# Antibody variants against a phosphopantetheine attachment site

The target was a phosphopantetheine attachment site protein from Eubacteriales.

Target sequence, whose residues carry no prefix: MEKQSIIDILTDVKDGIDYENEKNLIDDELLDSFDVVAIVGELDETFDIEITMDDMIPENFNSVDAICALVQKLQEA

Starting antibody Fv, with heavy (H:) and light (L:) chains each numbered sequentially: VH: QVQLVQSGAEVKKPGASVKVSCKASGYDFAIHYMHWVRQAPGQGLEWMGYILAAPGKTKYNEKFKGKATMTSDTSASTAYMELSSLRSDDTAVYYCARSAVFYSAFDYWGQGTTVTVSS VL: DIVMTQSPSTLSASVGDRVTITCKASQSVYSYLAWYQQKPGKAPKLLISDASKLQSGVPSRFSGSGSGTEFTLTISSLQPDDFATYFCQQTDLSILTFGQGTKLEIK

Backbone model:
């Protein structure tokens, strides 16, 4: 399952967050712009996808589930 | 204080290439988008593409694929745009402009670089 | 590509007039719409982001409204400094597009 790989990426960028249960990663400022840019770079490389500017909205990054859905969407494109 | 300073005007012959620079200061260069916008004489604004330096991501307007190449030097906080195989209809003012992650409006613009292509 | 169509292309007005400029998108861009002012020989300046958010340092006589496919820029009392060309821009999709511009001239 790609979910654990995504959690591993998030944890490597910023540890100490309960990614399994968190729903407001961006809205609660748990991840800042530096973190998000690093995460996007790792997601692109790991999953061979292209996250573009129109994908970079808080709705897509507020939870692990949202990030998983974005990755899956971009893999099927 | 955010500032974008572009390289000076260029006069080129058809078939040449040109590289325009945009030096940024007053903010974290690597985590903001840098866009390039073209304005031909007497015409409107045309988005060419962007670079986001930290992950090294670029996106081009399809019209400019093969014409424009966007790069950056994060250590110098400088974005570059190279135009190849210049033609007279590439004559324009070229702007750099930034936008933030999660916000797409262009809040700061460079002063523009005039590129003139004439035989 | 999303086509952004501004109207009118040219607008003549006097100081003190209330003016409106319209921008129509060929498909919904939600509220992802910006307005810029450009004076001759100068770079564009951001006035409004997210359809209605006034940028810092922009006079309160400027306002933006709309969502979906139709947006307006309003200047409530035109000042001499406001004679310029105005562009809208959709910021929804990764291929960003500008309207063709509206030139606001002294009557």
């Amino acid at each position: 399952m790609e979910k654990q790989s995504i959690i591993d990426i998030l944890t490597d960028v910023k540890d100490g967050i309960d990614y399994e249960n968190e729903k407001n990663l961006i809205d609660d400022e748990l991840l800042d712009s530096f973190d998000v840019v690093a995460i996007v770079g790792e997601l692109d490389e790991t999953f061979d996808i292209e996250i573009t500017m129109d994908d970079m909205i808080p709705e897509n990054f507020n939870s692990v589930d949202a990030i998983c859905a974005l990755v899956q969407k971009l893999q099927e494109a | 204080q955010v500032q974008l300073v572009q390289s000076g005007a260029e006069v080129k012959k058809p078939g040449a290439s040109v590289k325009v620079s945009c030096k940024a200061s007053g903010y974290d260069f690597a985590i903001h988008y840098m866009h390039w916008v073209r304005q031909a004489p007497g015409q409107g604004l045309e988005w060419m593409g962007y670079i986001l330096a930290a992950p090294g991501k670029t996106k081009y307007n399809e019209k400019f694929k093969g014409k424009a190449t966007m790069t950056s030097d994060t250590s110098a906080s400088t974005a570059y745009m190279e135009l190849s195989s210049l033609r007279s209809d590439d004559t324009a003012v070229y702007y750099c402009a930034r936008s933030a992650v999660f916000y797409s409006a262009f809040d700061y613009w460079g002063q523009g670089t005039t590129v003139t292509v004439s035989s | 590509d999303i086509v952004m169509t501004q109207s009118p292309s040219t607008l003549s007005a006097s100081v003190g007039d209330r003016v409106t400029i319209t921008c129509k998108a060929s498909q919904s861009v939600y509220s992802y719409l910006a307005w810029y002012q450009q004076k001759p020989g100068k770079a564009p300046k951001l006035l409004i982001s997210d359809a209605s958010k006034l940028q810092s340092g922009v006079p309160s006589r400027f306002s933006g409204s709309g969502s979906g496919t139709e947006f307006t820029l309003t200047i409530s009392s035109l000042q001499p400094d406001d004679f310029a060309t105005y562009f809208c821009q959709q910021t929804d999709l990764s291929i960003l597009t500008f309207g063709q511009g509206t030139k606001l001239e002294i009557k």

All structures here were predicted, and every binding outcome was computed from them rather than measured.

## 1. H:F102->L

H:F102, in CDR-H3, lay against a hydrophobic patch formed by target residues I26, V36, M56, I57, P58 and F61. With leucine there, predicted binding was weaker, and the starting design was retained. The variant could not be placed reliably on the target, so its contacts offered no explanation.

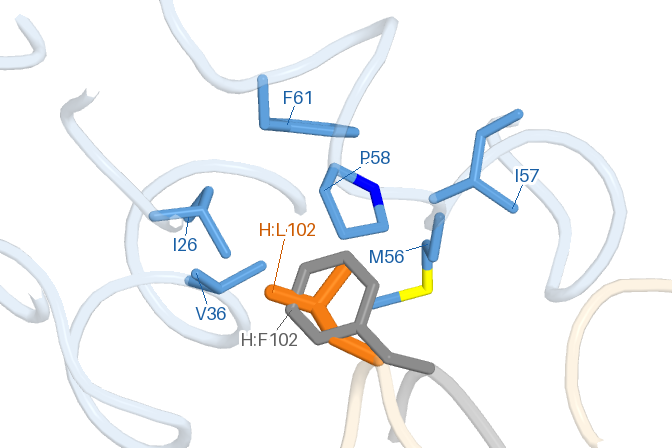
H:F102->L, with the old side chain gray, the new one orange, and target residues I26, V36, M56, I57, P58 and F61 blue. Only one of the repeated predictions is pictured each time, with dashes for its possible hydrogen bonds; the text goes by what most predictions agree on, which may be fewer bonds.

## 2. H:Y33->F

This swap removed the hydroxyl from H:Y33, a CDR-H1 residue touching M53. It was strongly favored by the calculation and was carried forward. Phenylalanine reached both M53 and M56, while L:S94 gained contact with D54. A purely nonpolar ring probably suited the methionines better, since burying a hydroxyl without a partner is costly.

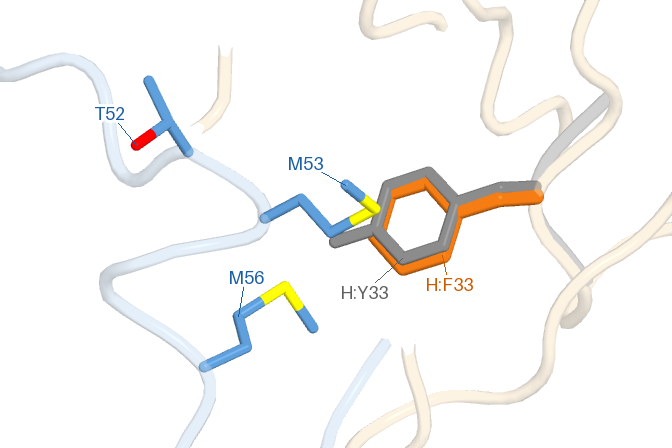
H:Y33->F beside target residues T52, M53 and M56.

## 3. H:P55->L

In CDR-H2, H:P55 rested on V37. Leucine was predicted to be helpful and joined the best design so far. It extended along the target helix to V40 and G41 while keeping V37. H:V101 also reached V36, although H:K57 lost packing against V40 and I51. The longer side chain likely covered more of the helix's nonpolar face.

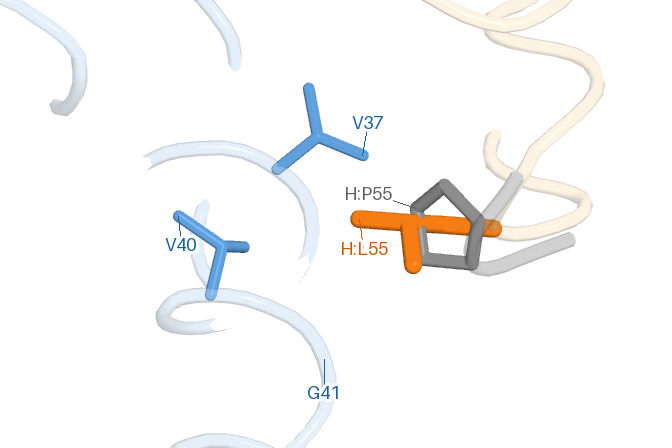
H:P55->L with target residues V37, V40 and G41.

## 4. H:F33->E + L:L93->F

H:F33 contacted M53 and M56, whereas L:L93 in CDR-L3 only grazed D54. Predicted binding was far weaker with this pair, which was dropped. Glutamate made no stable contact, L:F93 merely brushed I57, and the antibody shifted, losing the hydrogen bond from H:Y50 to the M53 backbone. A charge beside the methionines was a plausible cause, though neither swap was tested alone.

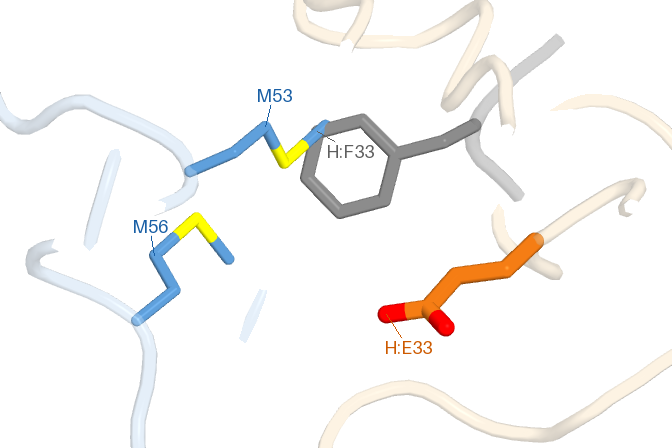
H:F33->E with target residues M53 and M56.

## 5. H:T58->I + H:F102->L

H:T58 in CDR-H2 had no consistent target contact, and H:F102 still occupied its hydrophobic patch. Together the swaps strengthened predicted binding, and both were kept.

H:L102 retained the ring's partners and added a backbone-to-backbone hydrogen bond with M56, while H:I58 stayed off the target. H:K57 gained a salt bridge to E50 and H:V101 reached S33 and V37, though L:S94 lost its packing against D54. The same leucine had been disfavored in variant 1, so its effect may have depended on H:I58 or the earlier swaps, or H:I58 may have supplied the gain indirectly.

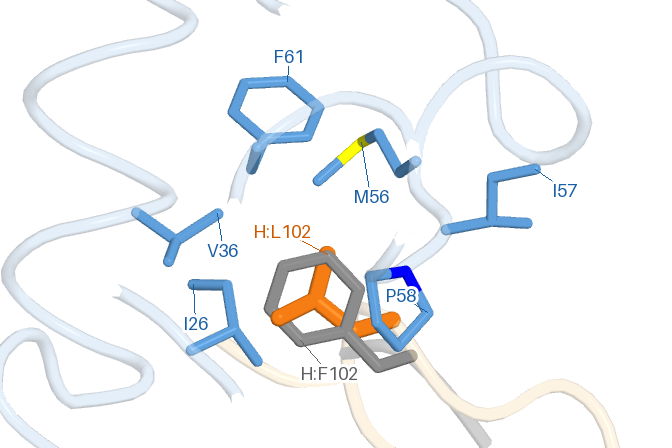
H:F102->L among target residues I26, V36, M56, I57, P58 and F61.

## 6. H:Y50->G

H:Y50 in CDR-H2 leaned against M53 and hydrogen-bonded to its backbone. Glycine was predicted to be harmful and was not adopted. It hardly reached M53, and contacts from H:F33 to M56 and H:H35 to M53 disappeared. H:K57 and H:K59 now met M53, but apparently could not replace the tyrosine's ring and hydroxyl.

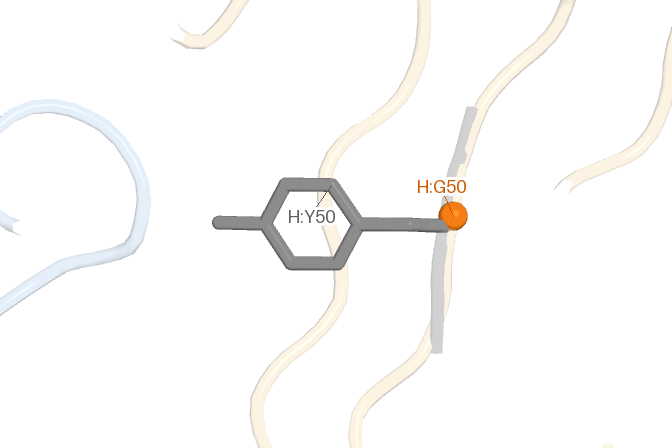
H:Y50->G, with the old binder overlaid on the new pose and no target residue near enough to draw.

## 7. H:K57->R + H:L102->I

H:K57 in CDR-H2 formed salt bridges with D44 and E50 and a hydrogen bond to the I51 backbone, while H:L102 sat in the hydrophobic patch. The calculation disfavored these conservative swaps, and neither was kept.

Arginine preserved the lysine's polar interactions. Isoleucine lost both packing and the backbone bond with M56, which bonded to H:Y103 instead. Branching nearer the backbone may have fitted poorly, but arginine's share of the outcome could not be separated.

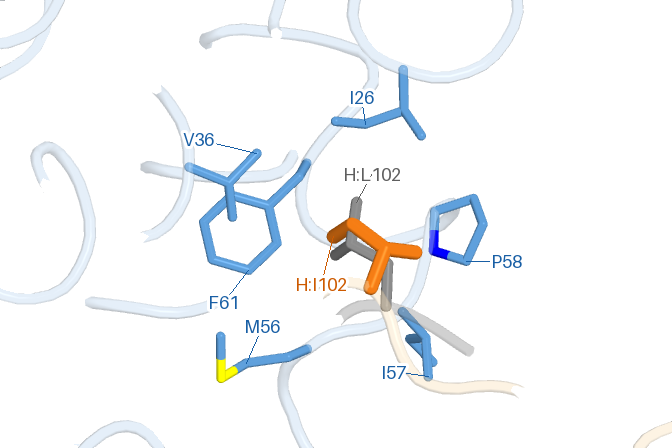
H:L102->I among target residues I26, V36, M56, I57, P58 and F61.

## 8. H:I31->W + H:H35->W

Tryptophans replaced two CDR-H1 residues: H:I31, which touched S33, F34 and V37, and H:H35, which touched M53. Predicted binding fell sharply, and the variant was set aside. H:W31 traded S33 for A38 and H:W35 still met M53, but L:L96 lost M53 and H:L55 lost G41. Extra bulk at either site may have displaced its neighbors.

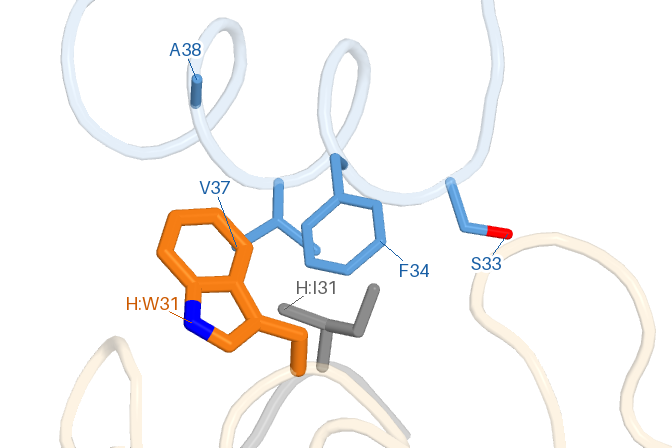
H:I31->W with target residues S33, F34, V37 and A38.

## 9. H:L52->W

H:L52 in CDR-H2 made no lasting contact with the target. Tryptophan was predicted to be harmless but brought no clear gain, so leucine stayed. The ring reached V37, V40 and M56, while H:K57 lost its E50 salt bridge and H:V101 lost M56. These changes may have roughly canceled.

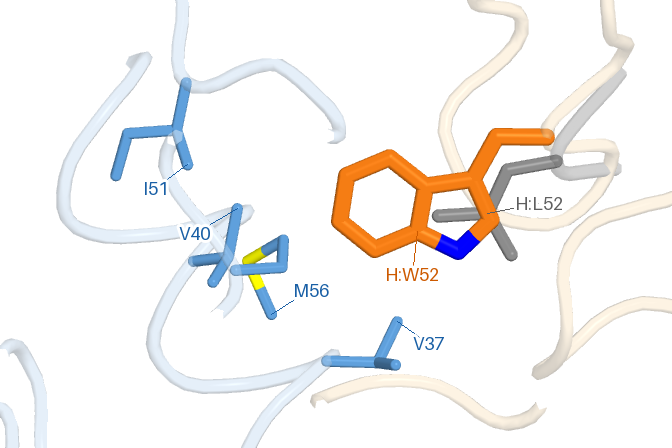
H:L52->W with target residues V37, V40, I51 and M56.

## 10. H:L52->D

The same leucine, with no regular target partner, became aspartate. This was strongly disfavored by the calculation and was discarded. No dependable pose emerged to show why. Since tryptophan was tolerated, the trouble may have been a charge placed near nonpolar surface.

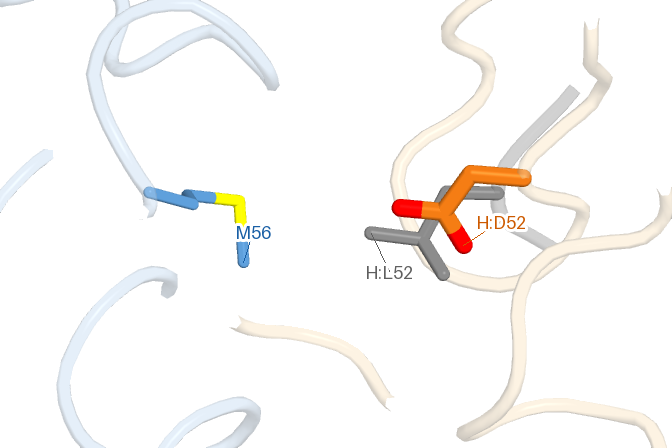
H:L52->D near target residue M56.

## 11. H:F33->L

Leucine replaced the ring that spanned M53 and M56. Predicted binding was much weaker, so phenylalanine remained. H:L33 only skimmed M53, and the antibody moved, losing the H:H35 contact and the H:Y50 hydrogen bond to that methionine. Hydrophobicity alone seemed insufficient: the site probably needed the reach and flat shape of a ring.

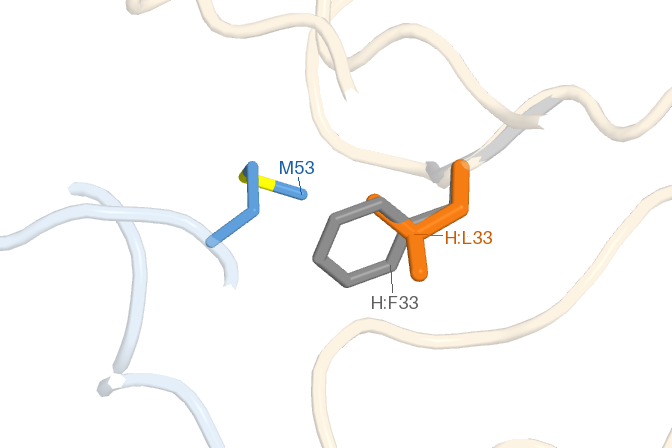
H:F33->L near target residue M53, with the old binder overlaid on the new pose.

## 12. H:F33->L + H:L102->M

This variant changed both the ring on the methionines and the leucine in the hydrophobic patch. The pair was predicted to be very harmful and was dropped. H:M102 kept most of the patch but lost P58 and the M56 backbone bond, while H:L33 scarcely met M53 and the pose moved again. H:F33->L had caused a large decline alone, leaving methionine's own effect unclear.

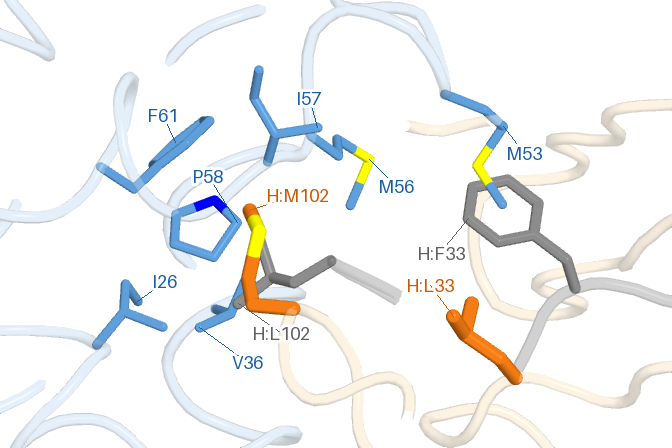
H:F33->L + H:L102->M with target residues I26, V36, M53, M56, I57, P58 and F61.

## 13. L:S94->A

L:S94 in CDR-L3 hydrogen-bonded to D54 through its backbone. Alanine left predicted binding about the same, and serine was retained. The bond persisted, presumably because it did not require the serine's hydroxyl.

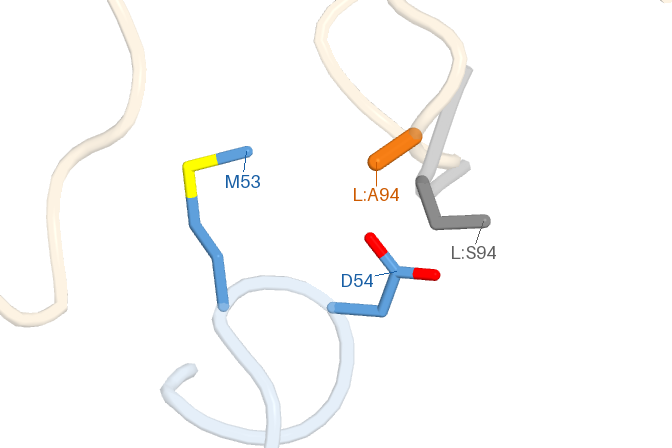
L:S94->A beside target residues M53 and D54.

## 14. H:F33->L + H:V101->K

H:F33 lay on M53 and M56, and H:V101 in CDR-H3 touched S33, V37 and M56. The calculation heavily disfavored the combination, leaving the best design so far unchanged. Lysine exchanged valine's contacts for a salt bridge with E29. H:L33 kept only M53, and the shifted antibody again lost the H:Y50 hydrogen bond. The salt bridge apparently could not offset the missing ring, although lysine was never tested alone.

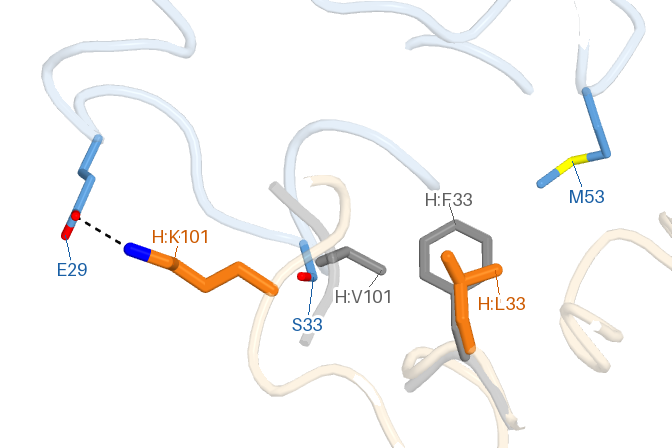
H:F33->L + H:V101->K with target residues E29, S33 and M53, and the old binder overlaid on the new pose.

## 15. H:A54->M

H:A54 in CDR-H2 made only glancing contact with V37. Methionine was predicted to be neutral and was not carried forward. It settled against F34 and V37, so the added contacts did not explain the outcome. Restraining a flexible side chain may have cost what the packing gained.

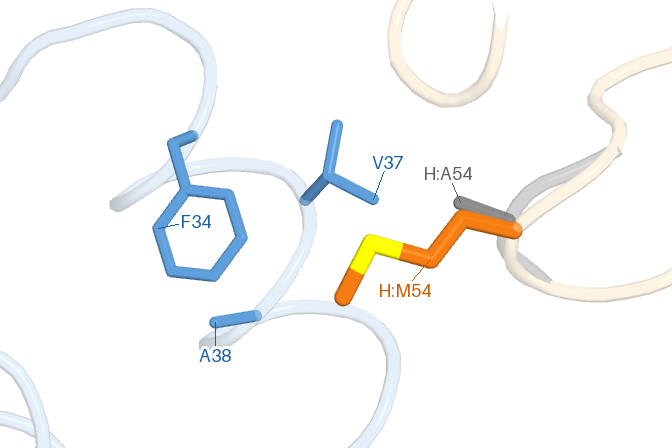
H:A54->M with target residues F34, V37 and A38.

## What this target wants from a binder

Variant 5 was the best overall, carrying H:Y33->F + H:P55->L + H:T58->I + H:F102->L. Its predicted binding was far stronger than the starting design's, and its interface was modeled with confidence.

Final sequence: VH: QVQLVQSGAEVKKPGASVKVSCKASGYDFAIHFMHWVRQAPGQGLEWMGYILAALGKIKYNEKFKGKATMTSDTSASTAYMELSSLRSDDTAVYYCARSAVLYSAFDYWGQGTTVTVSS VL: DIVMTQSPSTLSASVGDRVTITCKASQSVYSYLAWYQQKPGKAPKLLISDASKLQSGVPSRFSGSGSGTEFTLTISSLQPDDFATYFCQQTDLSILTFGQGTKLEIK

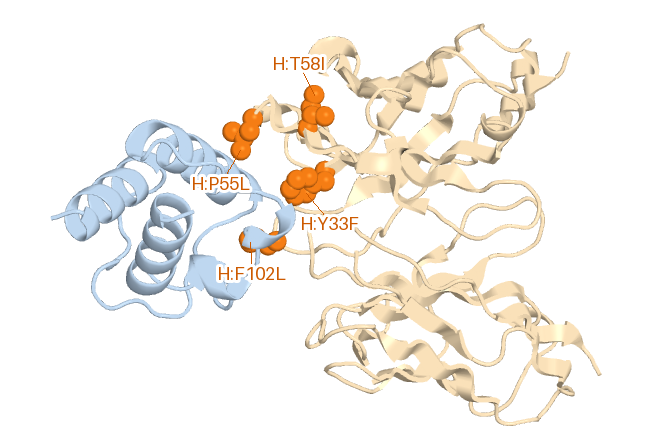
The final complex, with the target pale blue, the binder pale orange and side chains that differ from the start as orange spheres.

The predictions favored a closely fitted nonpolar surface around M53 and M56. Phenylalanine at H:33 was the clearest preference, ahead of tyrosine and leucine. H:Y50 supplied a ring and a hydrogen bond to the M53 backbone, with H:H35 and L:L96 alongside.

Aliphatic side chains at H:I31, H:L55 and H:V101 covered the helix around V37. H:L102 occupied the patch containing I26 and F61, though it was favored only alongside the other retained swaps. Polar contacts completed the interface: positively charged H:K57 with D44 and E50, L:Y32 with E59, and the L:S94 backbone with D54.

The calculations argued against removing the rings at H:33 or H:50, placing aspartate at H:52, putting tryptophan at both H:31 and H:35, or pairing H:R57 with H:I102. Larger hydrophobic residues at H:52 and H:54 were tolerated, but their extra contacts did not strengthen predicted binding.